# Designing an antibody against ribosomal protein bS6

The target is small ribosomal subunit protein bS6 from Desulfitobacterium hafniense.

Target sequence: MKAYEVLYVIRPDLDDEAVAATVDKLSEVVTNNGGADVAIDKWGKRRLAYEVNDYREGFYILMNFNGEARTAQEVERIMKISDAVVRFLTTKKED

Starting antibody Fv: VH: QVQLKQSGPGLVQPSQSLSITCTVSGFSLTSYFIHWVRQSPGKGLEWLGVIFSRGSTYYNTPFTSRLSINKDNSKSQVFFKMNSLQSNDTAIYYCARPGPYEVNIFEYWGQGTLVTVSA VL: DILLTQSPVILSVSPGERVSFSCRASQSYGDDLHWYQQRTNGSPRLLIKYASESVSGIPSRFSGSGSGTDFTLSINSVESEDIADYYCQQSDFALVTFGAGTKLELK

Computed backbone of the complex, before any changes:
Amino acid sequence: MKAYEVLYVIRPDLDDEAVAATVDKLSEVVTNNGGADVAIDKWGKRRLAYEVNDYREGFYILMNFNGEARTAQEVERIMKISDAVVRFLTTKKED
Amino acid sequence: QVQLKQSGPGLVQPSQSLSITCTVSGFSLTSYFIHWVRQSPGKGLEWLGVIFSRGSTYYNTPFTSRLSINKDNSKSQVFFKMNSLQSNDTAIYYCARPGPYEVNIFEYWGQGTLVTVSA
Amino acid sequence: DILLTQSPVILSVSPGERVSFSCRASQSYGDDLHWYQQRTNGSPRLLIKYASESVSGIPSRFSGSGSGTDFTLSINSVESEDIADYYCQQSDFALVTFGAGTKLELK
């Protein structure tokens, strides 16, 4: 078990229900893949730059959990294919 | 008032390790990220890495093998360690804090720590 | 990697003149570009965020403009305390890149 922090950004044109559903889905990916102790910090809408797209903001979510490398890998895989998640960064606490 | 105060090493021999302590006040380390940036004549301002509010880290690629950032939230201290210093690591090293709910727009900076690696 | 090219390397002006600093990005951002001032022996100081957004405590003579790849910092009437190096900064999410800086000096 390692502590992970994942900062991810949900596209700004989703309503509150769709934002909440995305957060819940990613939290379930953690618990379904050997993770635990999920904590969510919603930063609200913040500015964001995209390469060629004109999105100027998104919903920033900081998710904390304890898990294994496979937990974090599956969270990243789901975020990569998600229509809702536009950016993410996974970090791990070093001992 | 928000402050970041850095310890001051000086001359370092080649291959030795660098340790800098950034002591913060006016905010909690559990609520903010802390970044490290260095400044040298050859490379200017260079971002080194970040420690997140709960202690996870992310390092700039060239430094992943020799950089370690840790913290003690109860002491309000962030610890920067870099191994295997060479002459081109001579620089001023800064800790920096983003604004509220910002990742990397640096509102507050430490005073800097000059590190000289002897030739 | 994103490159930030600042020009010119040095600006020499008289007090009271208007001055502009250029920062060009190798890739298009929206307005995710920020400006810092660094006086001799000082730490960097945030001046402008998001290309044009003012920062509390920064004199109103400082302004920013631009989007995409071309960004400008302006001082509409230079004062002696403005003698410093000026840096632009952008980030690709968590990764941070700085320009090489422009030195402002008085004639």

All structures and binding effects here come from prediction, so they are plausible guesses rather than measurements.

## The heavy-chain CDR2 loop

The first variant is H:S53L/H:R54Y (H: and L: mark the antibody's heavy and light chains, each numbered sequentially; target residues have no prefix). H:S53 only grazes E5 and L62, while H:R54 lies against E5 and N64 and hydrogen-bonds to E5 through its backbone.

Predicted affinity increases sharply, making this the current lead. H:Y54 preserves the arginine's contacts, and H:L53 rests on L62 and adds a backbone hydrogen bond to E5. Better cover for the hydrophobic L62 is a plausible reason, though either substitution could be responsible.

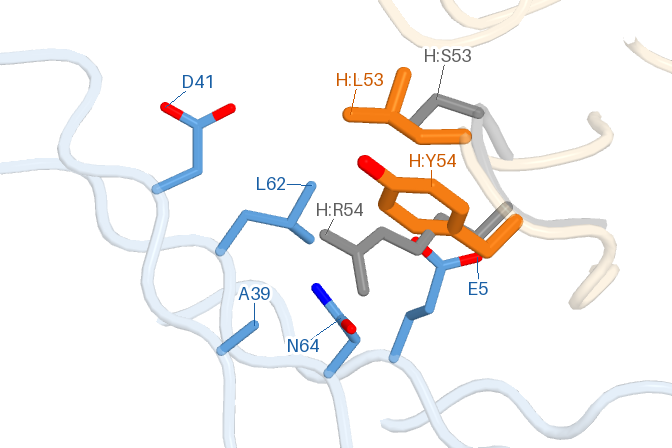
H:S53L/H:R54Y near E5, L62 and N64, with old side chains in gray, new ones in orange and target residues in blue. In every panel, a dashed line is a polar contact in that particular model; the text counts only contacts that most of the models share.

Next comes H:F52L/H:Y58L. H:F52 sits against E5, L62 and T91, and H:Y58 against L89.

The modelled interface deteriorates. H:L58 still reaches L89, but H:L52 loses L62, and H:V103 slips away from L7. Leucines may be too small to fill the space the rings occupied.

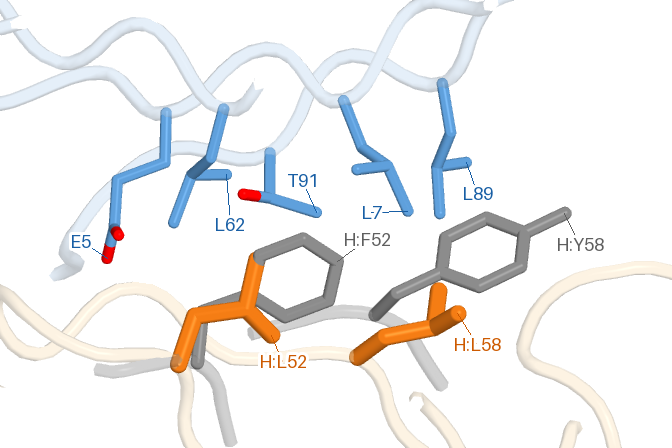
H:F52L/H:Y58L with L7, L62, L89 and T91.

## The hydrophobic face of the sheet

H:F33R/L:F93Y alters a phenylalanine in each chain. H:F33 touches W43 and L62, while L:F93 nestles among L7, V9, Y60, R87, F88 and L89.

The pair is predicted to diminish binding severely, and the model cannot place the antibody with confidence. Both substitutions bring polar groups onto a largely nonpolar surface, but their effects cannot be separated.

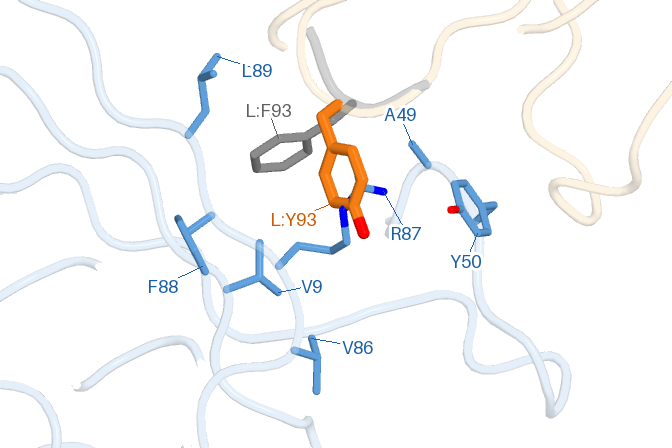
L:F93Y among V9, R87, F88 and L89, with the variant laid onto the earlier design's pose.

H:F52R replaces only the ring that contacts E5, L62 and T91.

By the model, this variant is far less likely to bind, and no reliable pose emerges. Arginine might seem a natural partner for E5, but losing the ring and putting a charge beside L62 probably costs more than a salt bridge could repay.

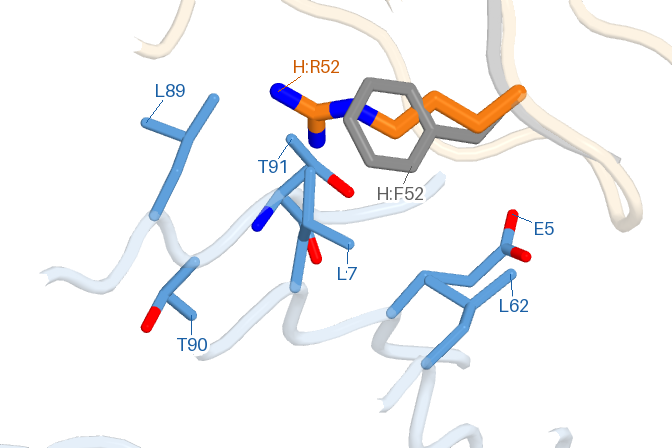
H:F52R near E5, L62 and T91, with the variant laid onto the earlier design's pose.

L:F93D puts aspartate in place of the ring lying between L7, V9, Y60 and the R87–L89 stretch.

Predicted affinity decreases steeply, again without a trustworthy pose. Although R87 is close, a short, charged side chain presumably leaves the hydrophobic patch unfilled and is costly to strip of water.

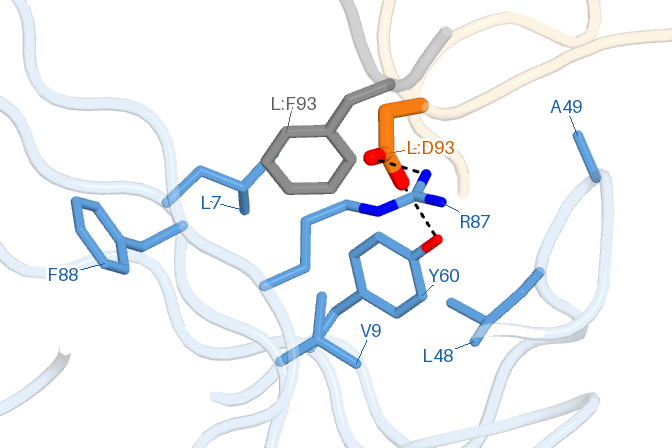
L:F93D with L7, V9, Y60 and R87.

L:F93W offers the same patch a larger aromatic side chain.

This is expected to hurt, though less than aspartate. Tryptophan keeps all of phenylalanine's partners and adds a hydrogen bond to the F88 backbone, so the contacts do not explain the decline. The bulkier ring may simply fit less comfortably.

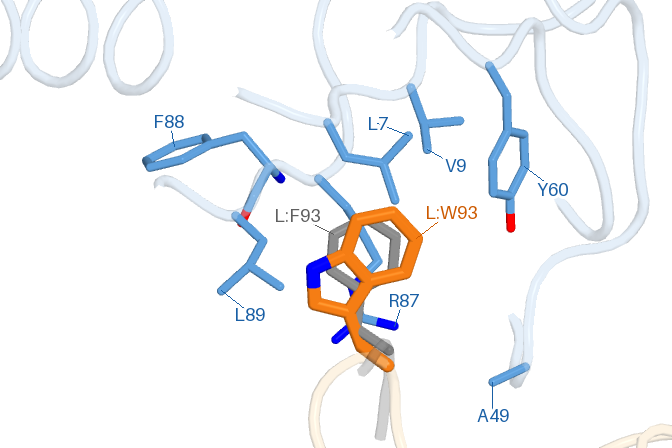
L:F93W with L7, V9, Y60, R87, F88 and L89.

## Around the rim

In H:Y101N/L:A94E, the outgoing tyrosine leans on W43 and R46 and makes a backbone hydrogen bond with R46. The alanine just brushes L89.

The modelled interface deteriorates badly. L:E94 forms a salt bridge with R87 and touches L89, but H:N101 retains only W43, and L:F93 loses F88. The new ion pair apparently cannot make up for poorer packing, whichever substitution causes it.

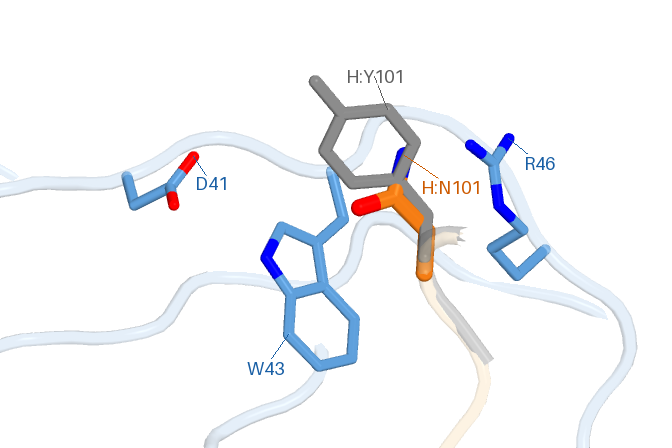
H:Y101N beside W43 and R46.

The next variant is H:G55Y/H:T57H. H:G55 makes only glancing contact with E5, K93 and E94, and H:T57 shares a backbone-to-backbone hydrogen bond with K92.

Binding is predicted to fall off drastically, and the pose becomes uncertain. The turn may need glycine's flexibility, or the larger side chains may crowd the target's C-terminal end.

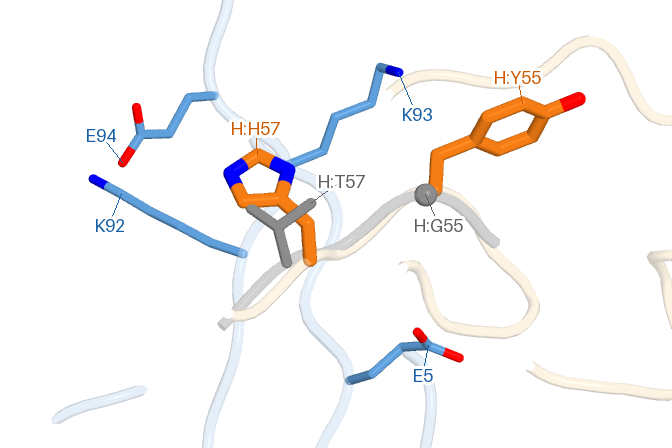
H:G55Y/H:T57H near E5, K92, K93 and E94.

L:D32N removes the charge from a residue that rests against A49.

This is predicted to boost binding, and the variant becomes the current lead. L:N32 only skims L48 and A49, so added contact does not account for the gain. A neutral amide may be easier than a carboxylate to accommodate beside these nonpolar residues.

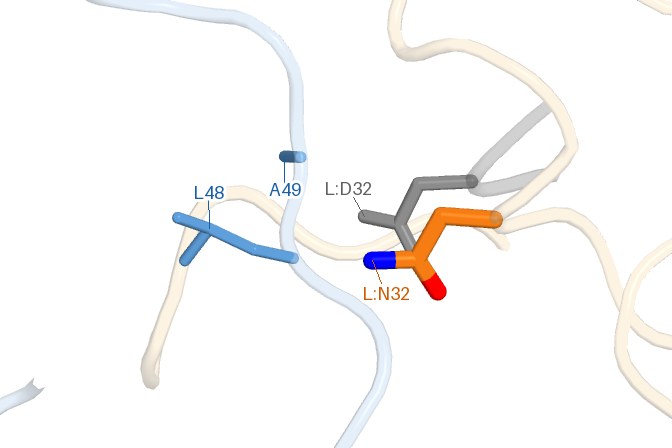
L:D32N next to L48 and A49.

H:S56G/H:N104P follows. H:S56 hydrogen-bonds to E5 and T91 and lies against both, as well as K92. H:N104 has no persistent contact with the target.

Predicted affinity decreases. H:G56 keeps only a backbone hydrogen bond to E5, and H:P104 makes no lasting contact. Hydrogen bonds appear from H:Y54 to K93, H:T57 to K92 and H:Y59 to E94, but H:F33 loses L62 and L:Y29 loses A49. The missing serine contacts could matter, as could proline reshaping the heavy-chain CDR3.

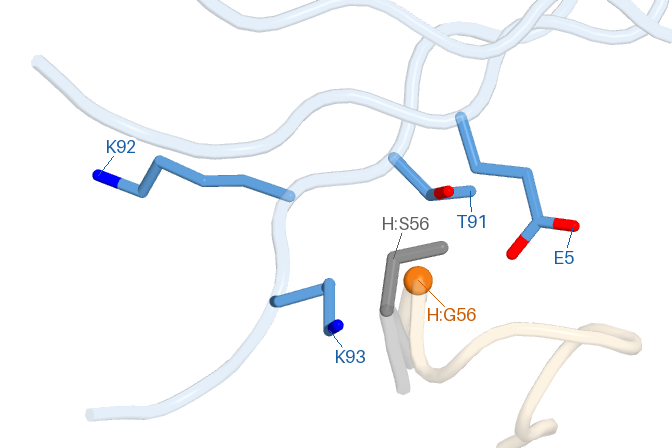
H:S56G with E5, T91, K92 and K93.

L:V55L lengthens a light-chain CDR2 side chain that makes no regular contact with bS6.

Predicted affinity is essentially unchanged, and the lead keeps its valine. Leucine does not engage the target either, which probably explains the indifference.

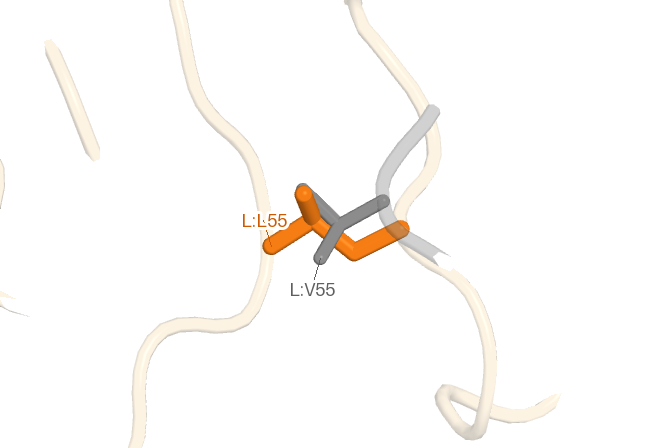
L:V55L, with no target residue close enough to be drawn.

## The C-terminal end and the neighboring strands

H:S56G/H:Y59K again removes the serine that contacts E5, T91 and K92, this time along with a tyrosine that has no stable target partner.

The modelled interface improves, and both substitutions enter the current lead. H:K59 forms a salt bridge with E94, which also gains hydrogen bonds from H:T57 and the backbone of framework residue H:I69. H:G56 holds E5 through its backbone. Since H:S56G also appeared in a less favorable variant, the lysine is the likelier source of the gain, although neither substitution is tested alone.

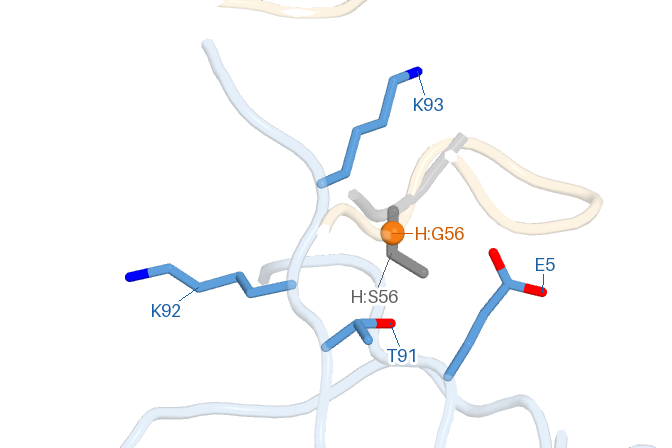
H:S56G near E5, T91, K92 and K93.

H:F52Y/H:Y58D returns to the CDR2 rings. In the current lead, H:F52 touches E5, L7, L62 and T91, and H:Y58 covers L89.

The variant is much less likely to bind, by the model, and the antibody shifts position. H:Y52 now meets W43 and L62, H:Y54 moves to D41, and H:F33 trades L62 for R46. H:L53 loses both E5 and L62. H:D58 pairs with K93 but sits near the like-charged E5. Uncovering L89 or introducing a hydroxyl at H:52 may be what dislodges the loop.

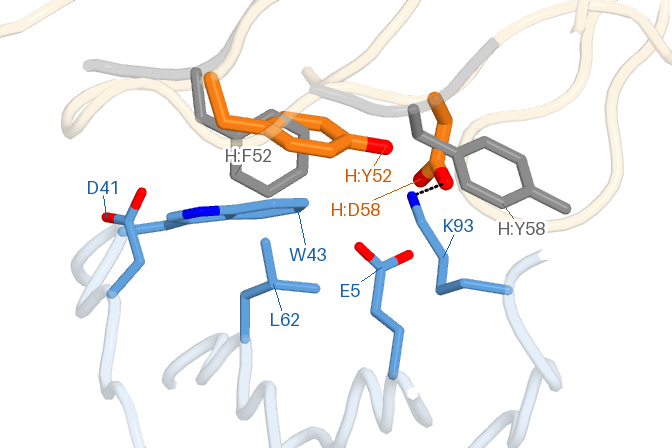
H:F52Y/H:Y58D with E5, W43, L62 and K93, the old binder laid onto the new pose.

## From W43 to the R47–E51 region

H:Y101N/L:Y29I replaces the tyrosine against W43 and R46 and the one against A49 and Y50.

The combination is expected to hurt. H:N101 keeps both partners and gains a backbone hydrogen bond with R46, whereas L:I29 makes only faint contact with A49 and R56. Lost aromatic surface at either site could be the cause.

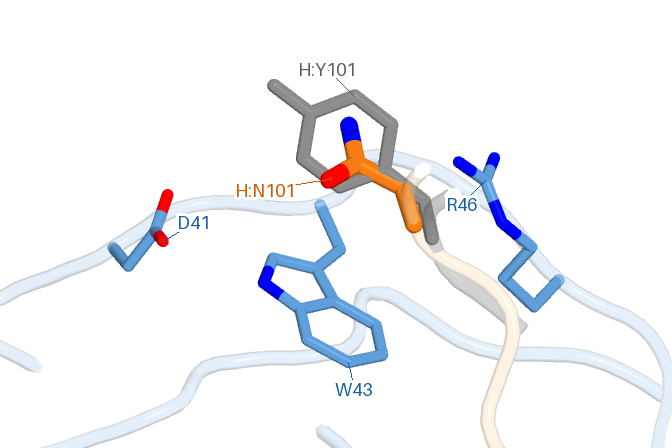
H:Y101N with D41, W43 and R46.

L:Y29H swaps the ring beside A49 and Y50 for a smaller one.

The model sees little difference, so tyrosine stays. Histidine gives up A49 but still lies against Y50, suggesting that a flat ring there is enough.

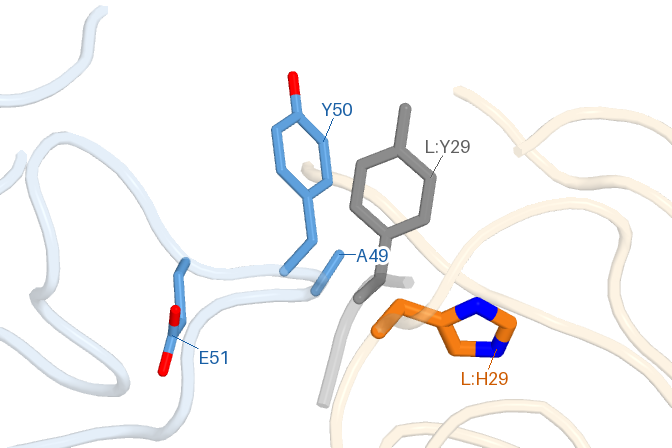
L:Y29H near A49, Y50 and E51.

In H:F33M/L:D31Y, the original phenylalanine spans W43 and L62, and the aspartate forms a salt bridge with R47.

These substitutions are predicted to diminish binding. H:M33 reaches only W43, and L:Y31 gives up the salt bridge for a slight touch on R56. H:F52 gains L89 and H:T57 bonds to K92, but H:L53 loses its bond to E5, H:V103 loses W43 and L:Y29 loses A49. Both looser packing and the missing charge pair are plausible causes.

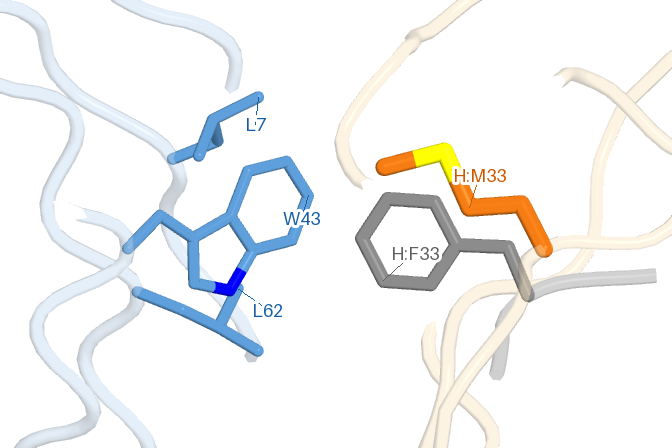
H:F33M with L7, W43 and L62.

## The central phenylalanines

H:F52Q/L:F93V changes the ring over E5, L7, L62 and T91 together with the ring among L7, V9, Y60 and R87–L89.

Predicted affinity decreases dramatically, and the model finds no convincing placement. Polar glutamine and small valine probably leave too much of the hydrophobic face uncovered.

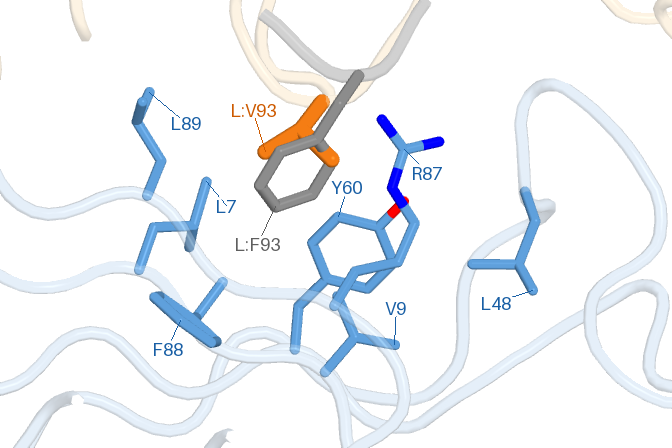
L:F93V among L7, V9, Y60, F88 and L89.

## What bS6 wants from a binder

The best design carries H:S53L/H:R54Y/H:S56G/H:Y59K/L:D32N. It has a confidently modelled interface and is predicted to bind far better than the starting antibody.

Final sequence: VH: QVQLKQSGPGLVQPSQSLSITCTVSGFSLTSYFIHWVRQSPGKGLEWLGVIFLYGGTYKNTPFTSRLSINKDNSKSQVFFKMNSLQSNDTAIYYCARPGPYEVNIFEYWGQGTLVTVSA VL: DILLTQSPVILSVSPGERVSFSCRASQSYGDNLHWYQQRTNGSPRLLIKYASESVSGIPSRFSGSGSGTDFTLSINSVESEDIADYYCQQSDFALVTFGAGTKLELK

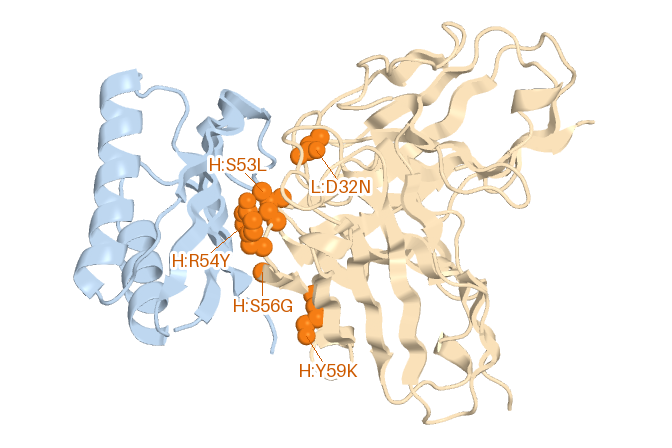
The final complex, with the target in pale blue, the binder in pale orange and side chains that differ from the start as orange spheres.

The predictions favor hydrophobic cover for the target's sheet, above all phenylalanine at L:93, over L7, V9, Y60 and R87–L89, and at H:52, over L7, L62 and T91. The rings of H:F33, H:Y58 and H:Y101 also seem worth keeping against L62, L89 and W43, though they were only changed in pairs.

In the heavy-chain CDR2, the model prefers leucine and tyrosine together at H:53 and H:54, followed by glycines, with this stretch of backbone hydrogen-bonding to E5 and H:T57 bonding to K92. Around the edge, the favored design has complementary charges: H:K59 for E94, L:D31 and L:E53 for R47, and L:D92 for R87. Beside A49, neutral asparagine at L:32 fares better than aspartate, and L:29 accepts either tyrosine or histidine.

The predictions argue against charging or resizing the central phenylalanines, adding bulk at H:55 and H:57 together, and accepting poorer hydrophobic packing in exchange for a new salt bridge or hydrogen bond.